# Editing a nanobody against a DUF3173 protein

Target, a DUF3173 domain-containing protein from Lactobacillaceae (possibly a single domain of it): MLVDKKMLMQLGFSGYKAGQIIHQCKLNLVADGHGFYANRKCGQVPLHAIVSLLGFNPFEDLAMVT

Starting nanobody (VHH): QVQLQESGGGLVQPGGSLRLSCAASGRSISSDSGSWFRQAPGKEREFVATANPTGTFLFYADSVQGRFTVSRDNAKNTVYLQMNSLKPEDTAVYYCAIAVFPDKVTYRTYWGQGTQVTVSS

Computed backbone of the complex, before any changes:
Amino acid sequence: MLVDKKMLMQLGFSGYKAGQIIHQCKLNLVADGHGFYANRKCGQVPLHAIVSLLGFNPFEDLAMVT
Amino acid sequence: QVQLQESGGGLVQPGGSLRLSCAASGRSISSDSGSWFRQAPGKEREFVATANPTGTFLFYADSVQGRFTVSRDNAKNTVYLQMNSLKPEDTAVYYCAIAVFPDKVTYRTYWGQGTQVTVSS
């Protein structure tokens, strides 16, 4: 599943916060050897990068209790 | 397997401060992002803050930005949430969470039991 800034904003993150998440995910992917993500025009990241960064899946876990 | 235990909650007056701790056992969390959530009665659980493994990416919900500080101490296997300038709307059960990756694409999220924070005059 690929995730962009708009998808994060639909969950309730501000545009600025959503952009911070995408940007840091791209930096992390470059550090892991995925140089494609150094491209400034790449606006999508895989969901697992989001989960690795945040410590939870924002598309599943925001609505869960327990 | 990892177990998470939150502590440090309590009753505090508006404007007060509390420091929450999330102690992990069963595995080192030094390679895992740690996050905080809260849930008030009758509301959906909401994201509060996260710290990446090295503490170089600290990320906050807009509602707590500037008032809360997430941090971690990997030597103690613990994540912290310093809450300042508390307001009645911060009243909730606070949970910590981590996602554990057995491989690069699959994960499991572990949650603590929660600690109650009540902000009331």

The site spans the target's helical residues K17, Q20, I21 and Q24, the nearby loop residue F13, and a stretch from H48 to N57 that runs from helix into loop. The binder's CDR2 meets the first group and target L53 and L54, CDR3 follows the H48 to N57 stretch, and framework F37 and F47 cover target F56.

Numbering is sequential along each chain and follows no antibody scheme. All structures and binding verdicts here come from computation, not experiment. Each mutant is built from and compared with the reference, the best design so far.

## 1. T109V

T109V leaves predicted binding about the same and is not kept. This CDR3 threonine only grazes target G55 and D61, and valine just brushes G55 and F56. With so little contact, trading a hydroxyl for a methyl probably matters little.

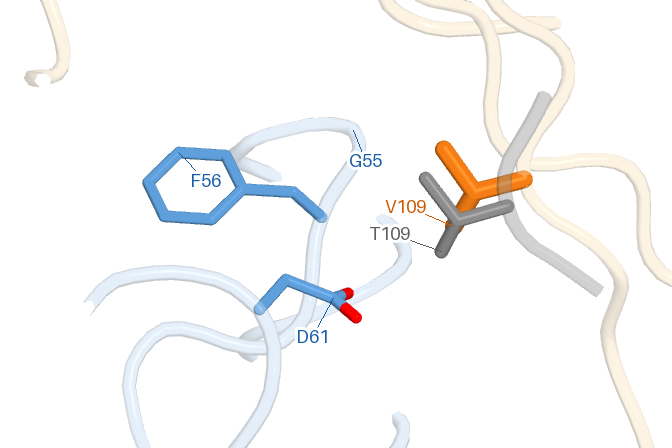
T109V near target G55, F56 and D61, with the old side chain gray, the new one orange and target residues blue. Here and below, any dashes link polar atoms that lie close in one sampled model; the text follows the consensus of the predictions, so the two can differ.

## 2. F59Y/F101D/K104R

F59Y/F101D/K104R is inferior by the score. In the reference, binder F59 packs against target F13, K17 and I21, binder F101 against V51 and S52, and the backbone of binder K104 hydrogen-bonds to H48. The mutant cannot be placed reliably, so the cause is unclear, though aspartate is a poor chemical match for valine.

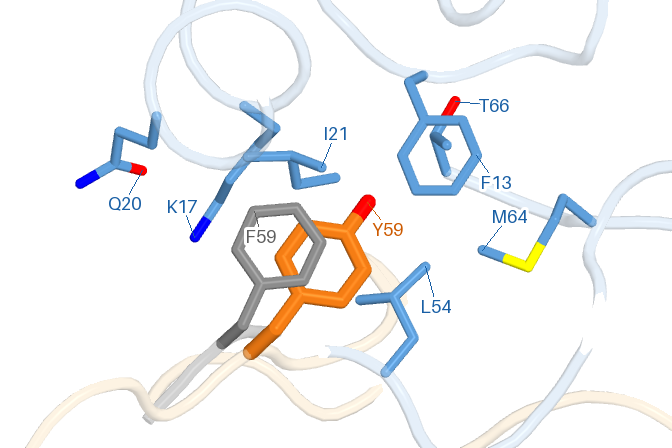
F59Y with target F13, K17, Q20, I21 and L54.

## 3. F59Y

F59Y alone is predicted to impair binding. Tyrosine keeps target F13 and K17 but loses I21, and a new contact between binder F101 and target H48 does not compensate. The added hydroxyl may sit poorly in this largely nonpolar patch.

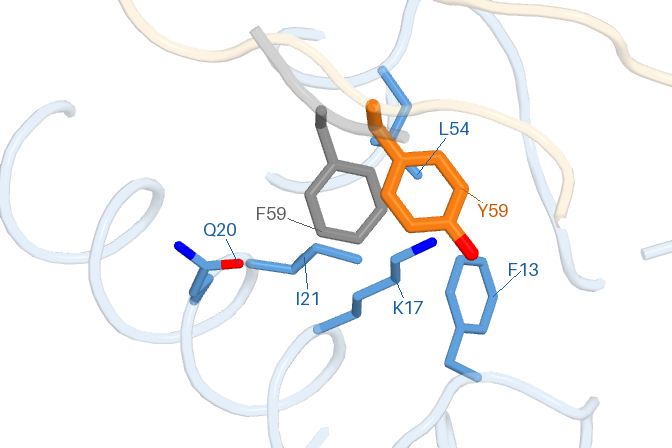
F59Y beside target F13, K17 and I21.

## 4. F57V/F59L/A97L

F57V/F59L/A97L is expected to be a weaker binder. It removes two CDR2 rings, including F57, which lies against target Q20, Q24 and L53, and enlarges binder A97, which has no consistent target contact. Lost packing is plausible, but the mutant's pose is uncertain and the edits cannot be separated.

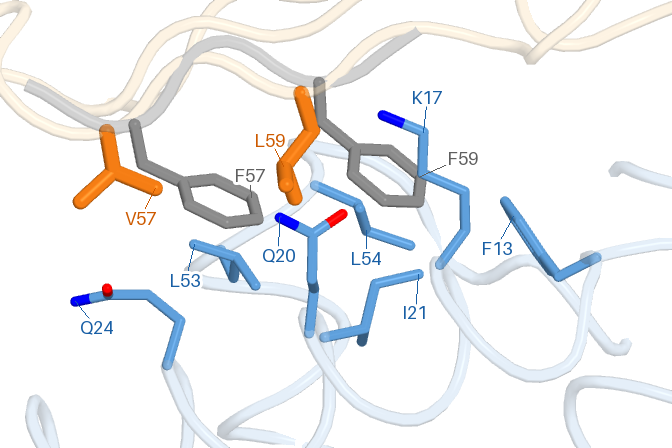
F57V and F59L among target F13, K17, Q20, I21, Q24 and L53.

## 5. F57W/F59S

By the score, F57W/F59S is inferior. Tryptophan retains target Q20, Q24 and L53 and adds I21 and L54, while serine gives up F13 and I21 and scarcely reaches K17. Binder D62 also loses target K17, although binder S35 and T109 gain target F56, and binder F101 gains H48. Stripping the side chain at 59 may outweigh these gains, but neither edit is tested alone.

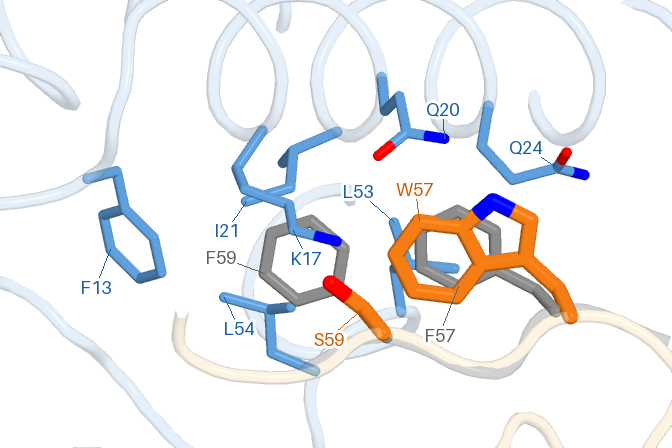
F57W and F59S with target F13, K17, I21, Q24, L53 and L54.

## 6. F57M/F101Y

F57M/F101Y is predicted to impair binding severely. A flexible chain replaces the ring against target Q20, Q24 and L53, and a hydroxyl joins the ring against V51 and S52. No dependable pose shows which change does the harm.

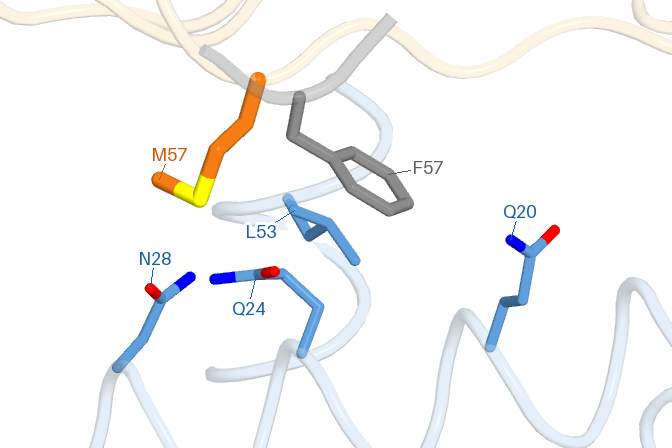
F57M near target Q20, Q24, N28 and L53.

## 7. V105I

V105I scores about level with the reference, which remains the starting design. The CDR3 valine rests on target H48, whereas isoleucine hardly meets it. Gains elsewhere may offset this: binder F47 forms a main-chain hydrogen bond with target M64, and binder F59 reaches target L54.

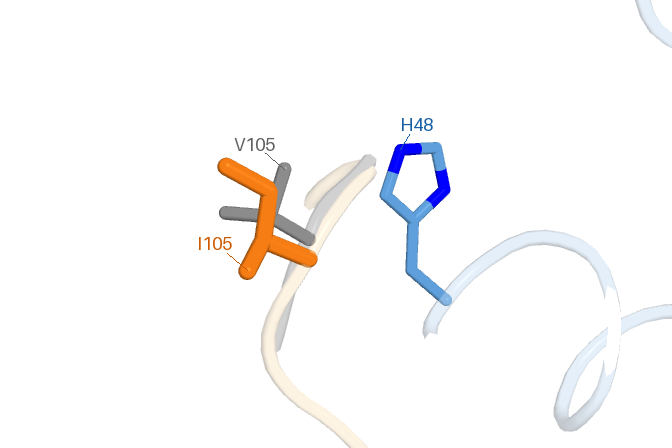
V105I beside target H48.

## 8. S33K/N52F/F101H

S33K/N52F/F101H is far inferior by the score. Binder S33 in CDR1 hydrogen-bonds to the backbone of target S52 and L53, and binder N52 skims L53. Larger residues may crowd this spot, and histidine offers target V51 a more polar ring. Without a trustworthy pose, these remain guesses.

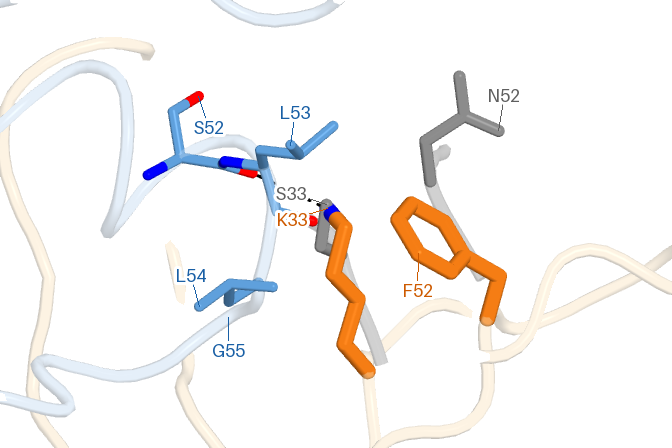
S33K and N52F along target S52, L53, L54 and G55.

## 9. G55A/K104E/T106N

G55A/K104E/T106N is predicted to improve binding, and all three edits enter the reference. Binder E104 preserves the backbone hydrogen bond to target H48 and adds a hydrogen bond to target H34, despite lying near the like-charged target D32. Binder positions 55 and 106 have no lasting target contact before or after. The H34 bond is a plausible source of the gain, but no mutant isolates K104E.

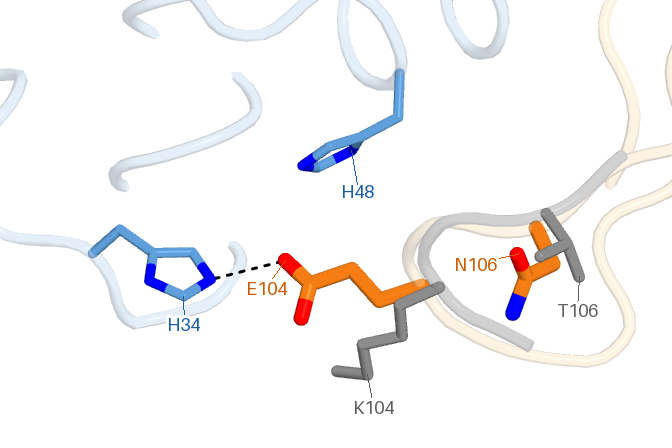
K104E and T106N with target H34 and H48.

## 10. S33N/F57K

S33N/F57K is expected to be a much weaker binder. It enlarges the serine that bonds to the backbone of target S52 and L53, and puts a charge where a ring met Q20, Q24 and L53. Either could disrupt the fit, but the mutant's placement is too uncertain to tell.

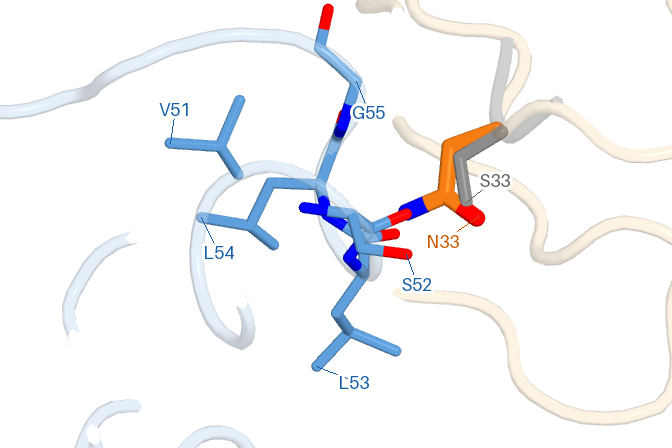
S33N, laid onto the earlier design's pose, with target V51, S52, L53, L54 and G55.

## 11. A99G

A99G makes little difference to the score and is not carried forward. Glycine loses alanine's packing on target G55 but retains the main-chain hydrogen bond to it, suggesting that the backbone matters more here. Meanwhile, binder F101 replaces V105 against target H48.

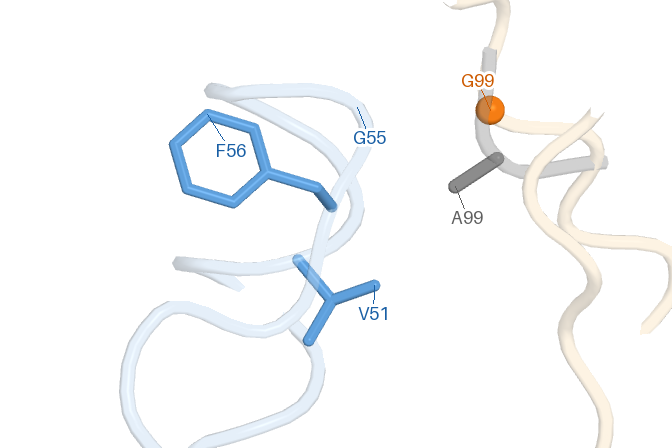
A99G near target V51, G55 and F56.

## 12. S35F/F101Y/E104N

S35F/F101Y/E104N is predicted to impair binding greatly. In the reference, binder S35 touches target F56, binder F101 covers V51 and S52, and binder E104 bonds to H34 and H48. The mutant has no well-defined pose to explain the loss. F101Y also appears in mutant 6, making it suspect, though bulk at 35 or the loss of glutamate could matter too.

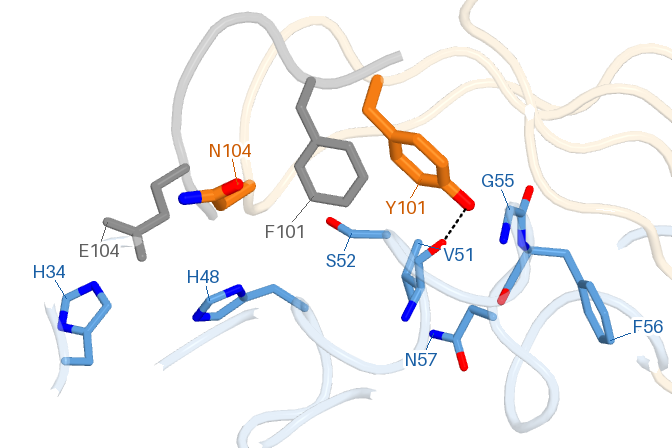
F101Y and E104N with target H34, H48, V51 and S52.

## 13. F57Y

F57Y is inferior by the score. Phenylalanine contacts target Q20, Q24 and L53, but tyrosine keeps only Q24. The ring may shift to accommodate its hydroxyl, which is costly to bury without a partner.

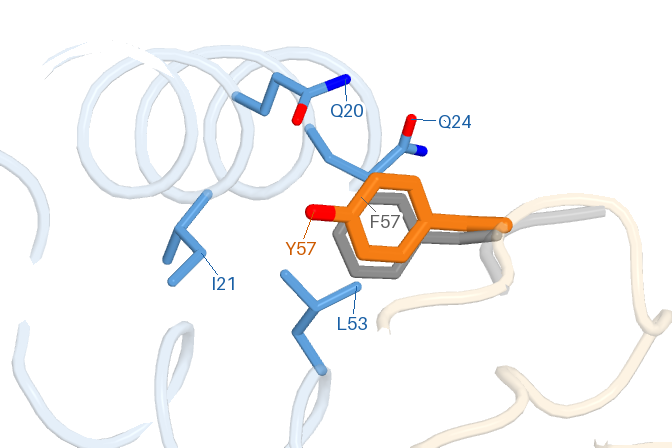
F57Y among target Q20, I21, Q24 and L53.

## 14. S35P

S35P is expected to give a stronger binder and joins the reference. Serine touches only target F56, while proline packs against both G55 and F56. Its compact, nonpolar ring probably suits the surface formed by a glycine and an aromatic neighbour.

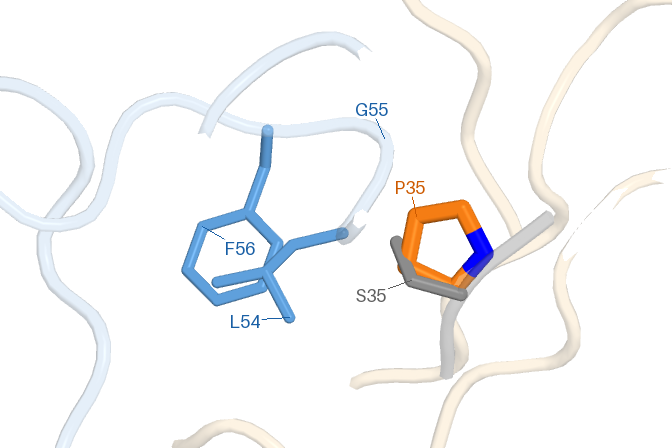
S35P beside target L54, G55 and F56.

## 15. S33V/F57L

By the score, S33V/F57L is far inferior. Valine contacts target L53, L54 and G55 but cannot make serine's hydrogen bonds, and leucine holds only target Q24. Binder F59 also trades target F13 and K17 for L53. The disruption thus reaches beyond the edited residues, and neither edit can take sole blame.

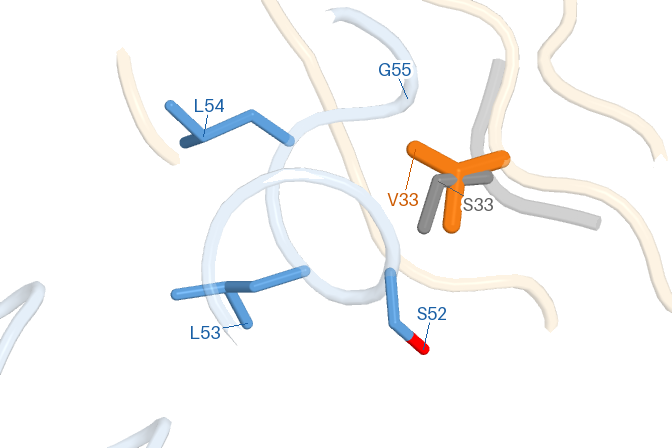
S33V along target S52, L53, L54 and G55.

## 16. S28T/F59M

S28T/F59M is superior by the score, and both edits are kept. Methionine maintains the packing against target F13, K17 and I21, while binder F57 gains target I21 and L54. Binder Q65 loses its hydrogen bond to target K17, and binder position 28 makes no regular target contact either way. Flexible methionine may let the neighbouring ring settle more closely, although a contribution from S28T cannot be excluded.

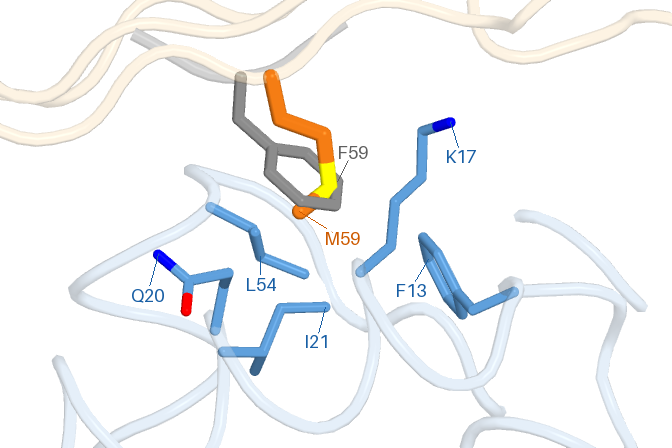
F59M with target F13, K17, Q20, I21 and L54.

## The final design

The best design carries S28T/S35P/G55A/F59M/K104E/T106N: QVQLQESGGGLVQPGGSLRLSCAASGRTISSDSGPWFRQAPGKEREFVATANPTATFLMYADSVQGRFTVSRDNAKNTVYLQMNSLKPEDTAVYYCAIAVFPDEVNYRTYWGQGTQVTVSS

It is far superior to the start by the score, and its interface is predicted with moderate confidence. The framework contributes too: binder D62 forms a salt bridge with target K17, binder E44 and R45 meet target V65, and binder W111 rests on target D61.

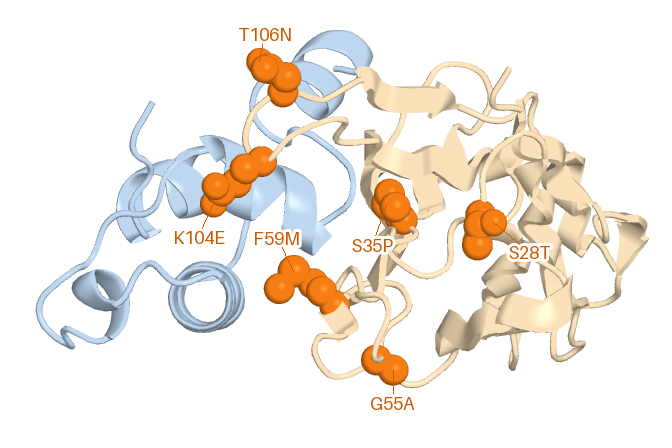
The final complex, with the target pale blue, the binder pale orange and side chains that differ from the start as orange spheres.

## What this target wants

The predictions favor nonpolar packing around hydrogen bonds to the target's backbone. Binder S33, T50 and A99 supply those bonds along target S52 to G55. Phenylalanine at binder 57 covers target Q20, I21, Q24, L53 and L54, and methionine or phenylalanine at 59 covers F13, K17 and I21. Proline is favored over serine at binder 35, joining F37 and F47 around target F56.

In CDR3, the best model places aromatic F101 and Y107 against target V51, and glutamate at 104 within hydrogen-bonding reach of target H34. The conservative edits tried at binder 99, 105 and 109 change little.

The predictions argue most directly against tyrosine at binder 57 or 59, each of which is inferior on its own. Every other mutant that replaces binder S33, F57 or F101 also loses, always with accompanying edits, so the cautious choice is to keep that small hydrogen-bond donor and both plain aromatic rings.